# A minibinder against a Sphingobium head-tail adaptor protein

The binder covers a surface of the Sphingobium head-tail adaptor protein made mostly of β-strands, where arginines lie beside exposed hydrophobic side chains. It is an 84-residue helical minibinder, and it meets this surface with helix 4, helix 5 and the loop between them.

Target sequence: MKSVVALRLNRRVTILRRAEARDPTYNTVQVEWVPLGSVWAEVRDLLPSRAERVAEAVDLAQRPSRVRMRYRTDVDTTKRLSWDGRTFLIVSGPAELGNREGIELVAEELSTVGQEP

Starting binder sequence: SLAELAKLYSPKEFEEIVELLKRLDEETLREVVELIKNDPDIRKDFLRFMKEIGVPNASLLSREEFRRIVLDFIEDVREMRAAQ

All structures and outcomes here are computational predictions, untested by experiment. Each variant is compared with the parent sequence, meaning the best design up to that point. Mutations are always in the binder.

## Helices 4 and 5 across the strands

R48Q/E52Q/F73W is predicted to strengthen binding, and it becomes the parent sequence. On helix 4, neither R48 nor Q48 holds a steady contact, and Q52 gives up the faint touch that E52 has with target T14. On helix 5, F73 rests against target R12, whereas W73 only grazes R12 and S38. The gains appear elsewhere: binder D45 forms a salt bridge with target R12, binder I53 meets T14, and binder D72 hydrogen-bonds to the S38 backbone. The mutations may help the helices settle onto the strands, but no single one can be credited.

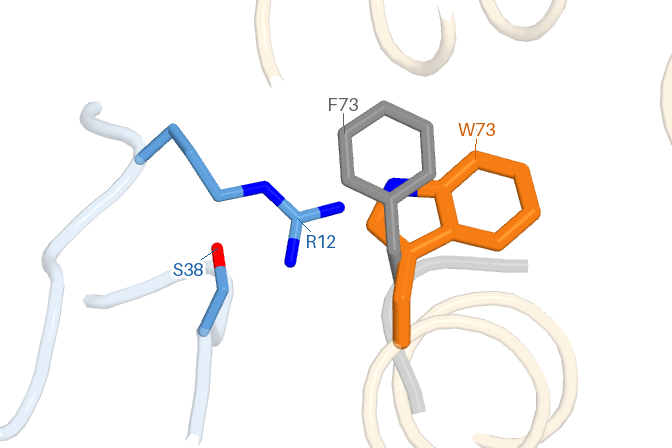
F73W near target R12 and S38, with the old side chain in gray, the new one in orange and target residues in blue. Here and below, any dashes link polar atoms that lie close in one sampled model; the text goes by what most predictions agree on, which may be fewer bonds.

With E65S/I69F/E79D, predicted binding is much weaker, and no reliable placement of the binder emerges. All three sites are on helix 5. In the parent sequence, E65 pairs with target R17, I69 lies on P35 and E79 lies against R70. Serine removes a charge, phenylalanine adds bulk and aspartate shortens the reach, so any of them could be responsible.

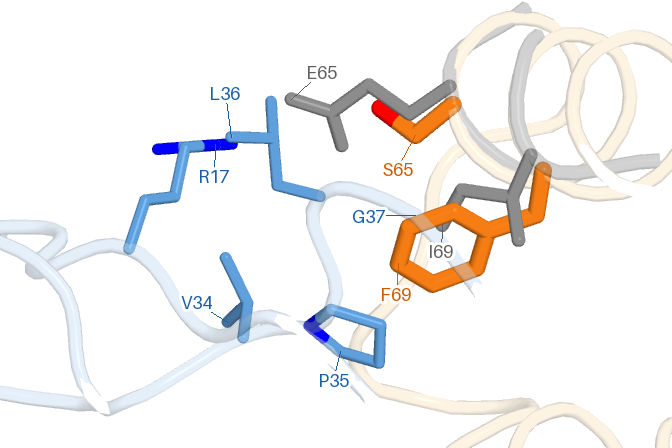
I69F and E65S laid onto the parent's pose, with target R17, V34, P35, L36 and G37.

P56N sends computed binding up by a large margin and is carried forward. At the end of helix 4, P56 has no lasting contact, while N56 sits against target L16. Farther back along the helix, Q48 now leans on target R12, and Q52 hydrogen-bonds to T14 and the R12 backbone. A few contacts with target T14 and P35 are lost in exchange. Proline restricts the backbone and lacks an amide hydrogen, so replacing it plausibly lets the helix lie closer to the strands.

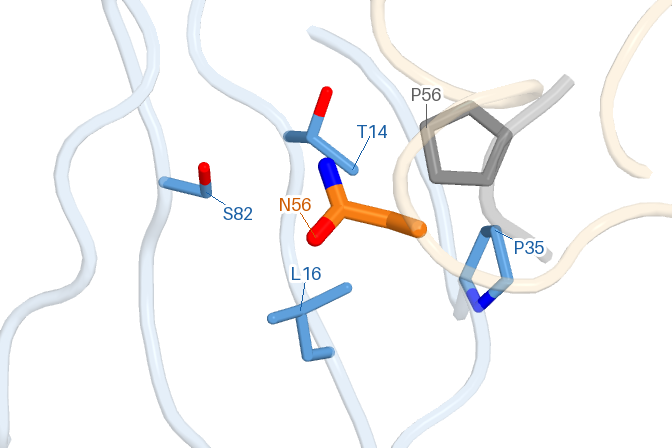
P56N with target T14, L16, P35 and S82, the old binder laid onto the new pose.

## The connecting loop and its flanking helices

For L61V/I69M/D76Q, computed binding goes down and the pose shifts. In the loop, the smaller V61 keeps target V34 but loses P35, while M69 spreads from target L36 onto P35 and G37. On helix 5, Q76 still hydrogen-bonds to the target backbone, but it cannot make the salt bridges that D76 forms with R12 and R70. Binder N56 also leaves target L16. Losing an acid between arginines is a likely cost, though it is not tested alone.

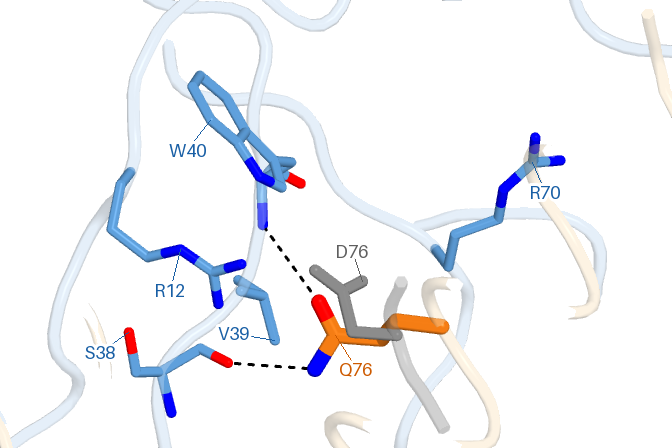
D76Q with target R12, S38, V39, W40 and R70.

F49M on its own is predicted to weaken binding sharply, leaving the binder without a well-defined pose. F49 projects from helix 4 onto target S38. A flexible methionine may fill that space less well than a rigid ring when the surrounding residues stay as they are.

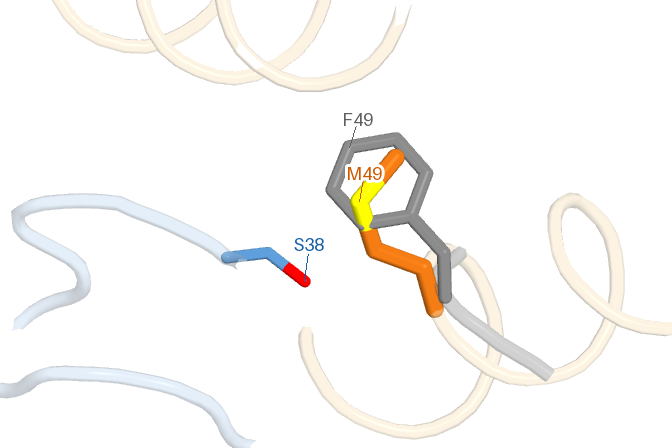
F49M laid onto the parent's pose, beside target S38.

Predicted binding is also far weaker for N57L/E79D/M80P, which yields no trustworthy complex. In the parent sequence, loop residue N57 hydrogen-bonds to the backbone of target W33, E79 forms a salt bridge with R70, and M80 lies on W40. A leucine side chain cannot hydrogen-bond, aspartate may fall short of the arginine, and proline is likely to distort helix 5. Their effects cannot be separated.

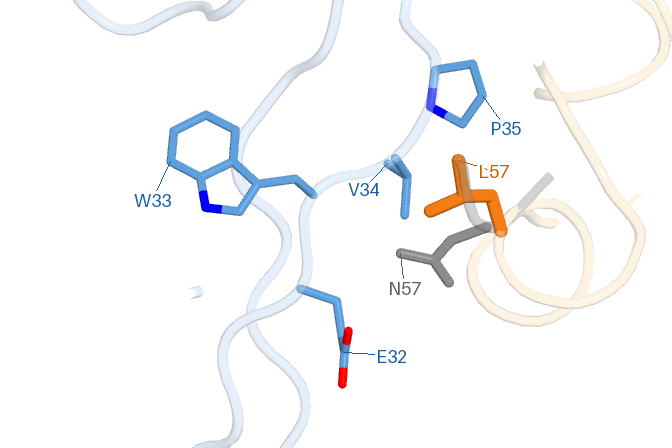
N57L laid onto the parent's pose, with target E32, W33, V34 and P35.

D45E/F49M/L60I lowers computed binding greatly. M49 still covers target S38, and in the loop I60 touches E32 and V34 just as L60 does. The clearest change is on helix 4, where E45 stays against target W40 but loses the hydrogen bond to it and the salt bridge with R12. Binder Q48 and Q52 lose contacts with R12 as well. Glutamate may be too long for this site, although F49M is already costly by itself in this parent.

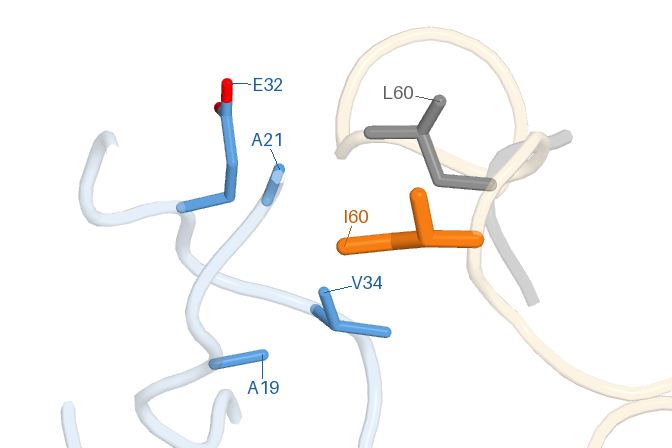
L60I with target A19, A21, E32 and V34.

With I53L alone, predicted binding is weaker. Either side chain reaches from helix 4 to target P35, and binder I69 gains a contact there too. On helix 5, however, binder D72 loses its links to the S38 backbone and to target R72, and binder D76 leaves V39. Moving the side chain's branch point may subtly alter how the helices sit together.

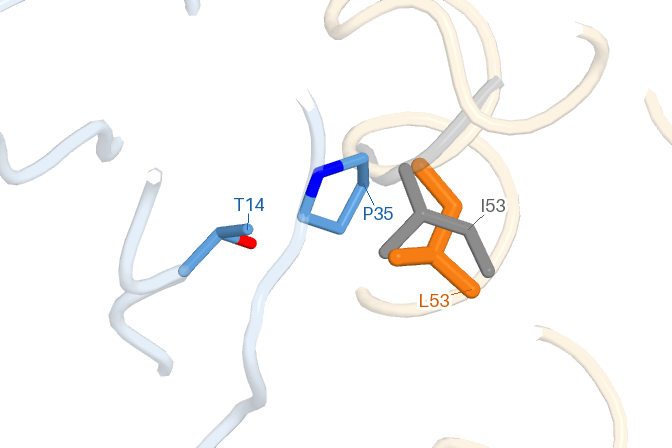
I53L with target T14 and P35.

N57L/L60Y/D72A is predicted to weaken binding severely, and the binder finds no dependable position. L57 again removes the side chain that bonds to the backbone of target W33. Y60 puts a large ring where leucine fits against target E32 and V34, and A72 can neither bond to the S38 backbone nor pair with target R72. Both variants containing N57L lose the pose, which casts suspicion on that mutation without isolating it.

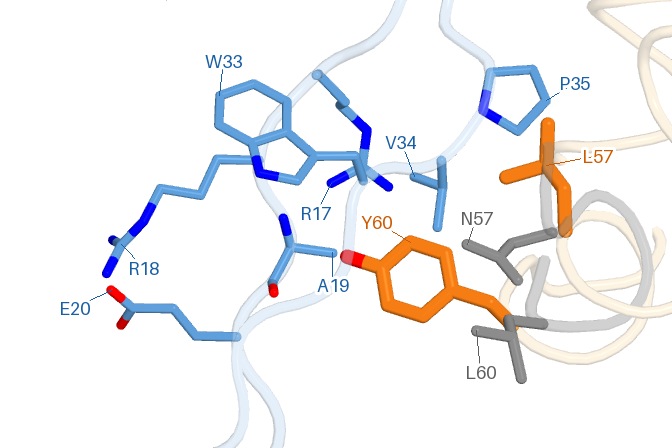
N57L and L60Y laid onto the parent's pose, with target R17, R18, A19, E20, W33, V34 and P35.

Computed binding drops steeply with L60R. The arginine gains a salt bridge with target E32 but gives up leucine's contact with V34, and helix 5 loses hydrogen bonds involving target S38 and R70. An exposed ion pair competes with water, so it probably makes a poor trade for covering a hydrophobic side chain.

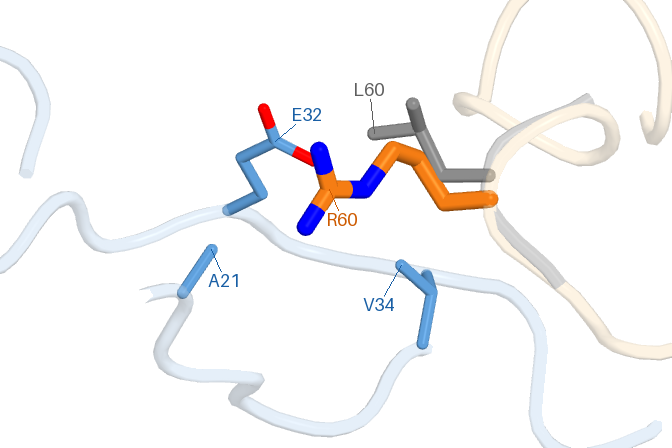
L60R with target A21, E32 and V34.

## Position 73 and other helical sites

W73S makes predicted binding much weaker. Tryptophan only brushes target R12 and S38, and serine actually adds hydrogen bonding to R12. Yet helix 4 loosens: binder D45 no longer rests on target W40, Q48 leaves R12, and Q52 loses its bond to the R12 backbone. The large ring may therefore matter mainly as a support for neighboring binder residues.

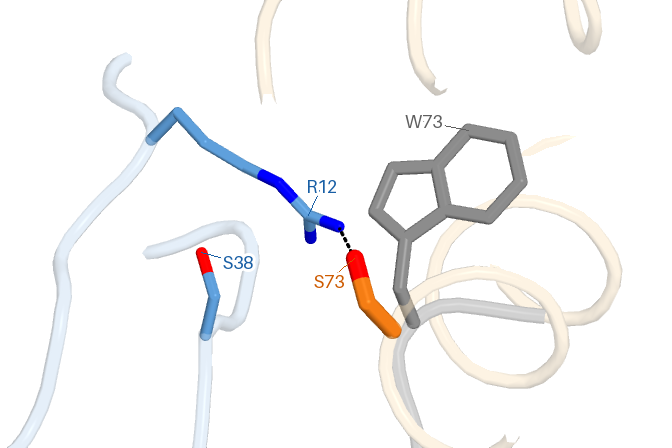
W73S with target R12 and S38.

E16Q leaves computed binding essentially unchanged, and the parent sequence is kept. Position 16 is on helix 2, where neither side chain makes a steady contact with the target, so the charge there appears to matter little.

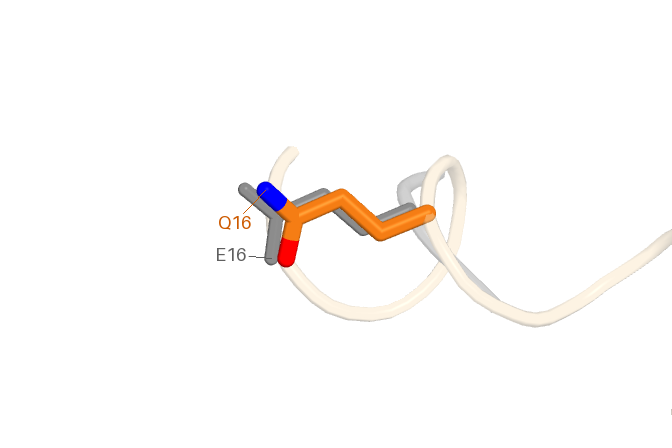
E16Q, with no target residue close enough to be drawn.

For D45E/N57S/D76E, predicted binding is far weaker. E45 again keeps only its packing against target W40. S57 hydrogen-bonds to target E32 in place of the W33 backbone. E76 retains the salt bridge with target R12 but loses R70, V39 and the W40 backbone. Each mutation is chemically conservative, so the result suggests that side-chain length matters at one or more of these sites.

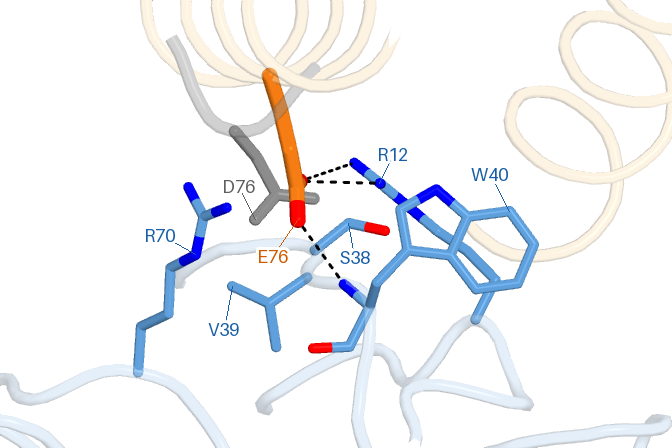
D76E with target R12, S38, V39, W40 and R70.

W73Q brings a large fall in computed binding, with no convincing pose. Glutamine is longer than serine, but it still lacks the broad nonpolar surface that tryptophan holds near target R12 and S38.

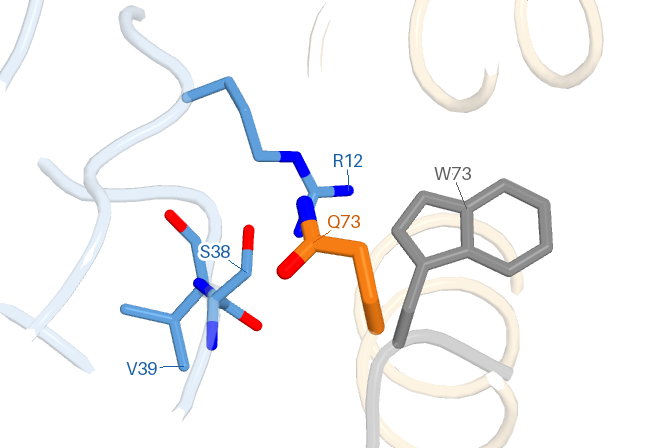
W73Q laid onto the parent's pose, with target R12, S38 and V39.

W73D likewise is predicted to weaken binding greatly, and its placement is uncertain. An acid might seem a natural partner for nearby target R12. Taken together, though, the polar replacements suggest that position 73 needs hydrophobic bulk more than a polar bond.

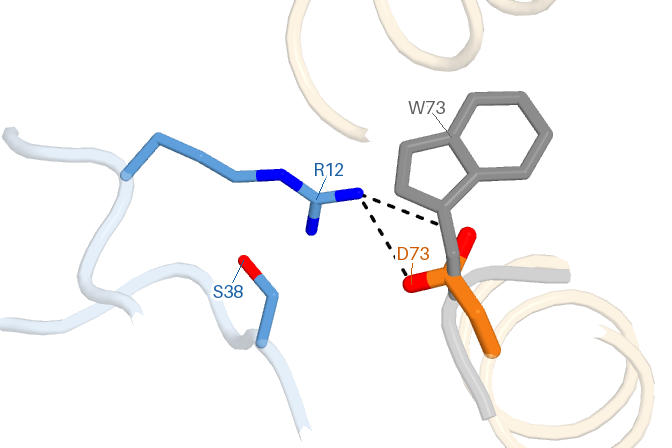
W73D with target R12 and S38.

With F49M/I53L/D72E, computed binding goes up, and the variant becomes the parent sequence. M49 lies against target R12 as well as S38, and L53 stays on P35. E72 only skims target R72, giving up aspartate's salt bridge and its bond to the S38 backbone. Elsewhere on helix 5, R68 hydrogen-bonds to the backbone of target L36 and I69 extends over P35 and G37, while D76 lets go of R12, V39 and W40.

F49M and I53L each weaken predicted binding alone, so their effect depends on context. They lie one helical turn apart and may fit better as a pair, or E72 may let helix 5 resettle. D72E is never tried alone, and the contacts do not decide between these explanations.

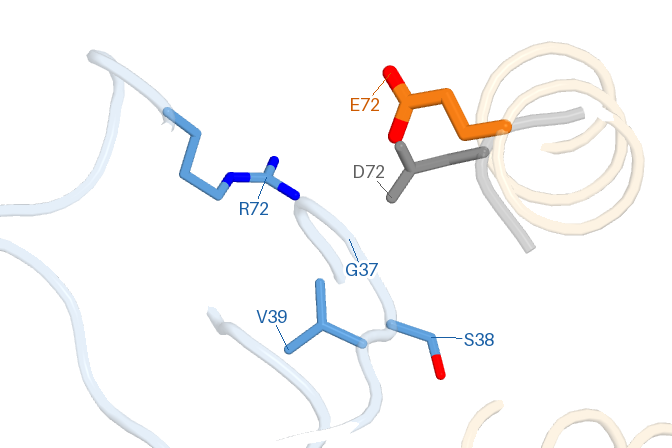
D72E with target G37, S38, V39 and R72.

## The complex as a whole

The best design carries R48Q/F49M/E52Q/I53L/P56N/D72E/F73W. Its predicted binding is much stronger than that of the starting binder, and its interface is modelled with confidence.

Final binder sequence: SLAELAKLYSPKEFEEIVELLKRLDEETLREVVELIKNDPDIRKDFLQMMKQLGVNNASLLSREEFRRIVLEWIEDVREMRAAQ

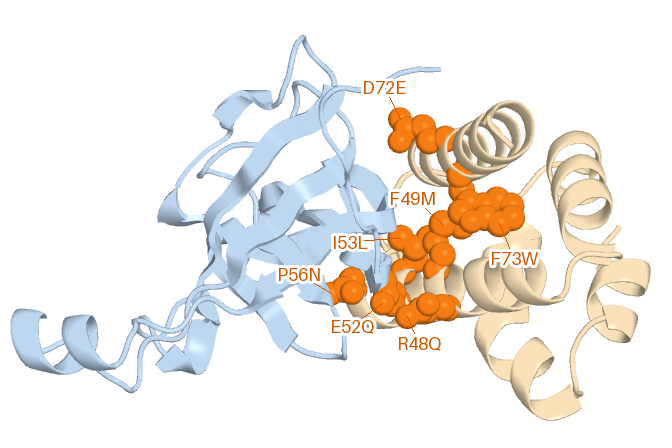
The final complex, with the target in pale blue, the binder in pale orange and side chains that differ from the start as orange spheres.

## What this target wants from a binder

The predictions favor aliphatic side chains over the target stretch from V34 to G37, supplied by binder L53, L60, L61 and I69. Around them, the predictions favor acids facing the target's arginines: D45 at R12, E65 at R17, and D76 and E79 at R70. Neutral amides line the strands, with Q48 and Q52 at target R12 and T14, N56 at L16, and N57 at the W33 backbone. Many of these positions are changed only in combination, so their individual weights remain uncertain.

The clearest things to avoid are proline at binder position 56, arginine at 60, and a small or polar residue in place of W73, however light its direct contact looks. Variants that alter the length of the acids at 45, 76 or 79, or that replace N57, also fare poorly in prediction. Positions 49, 53 and 72 are best chosen together, since M49 and L53 are favored only as part of the combination with E72.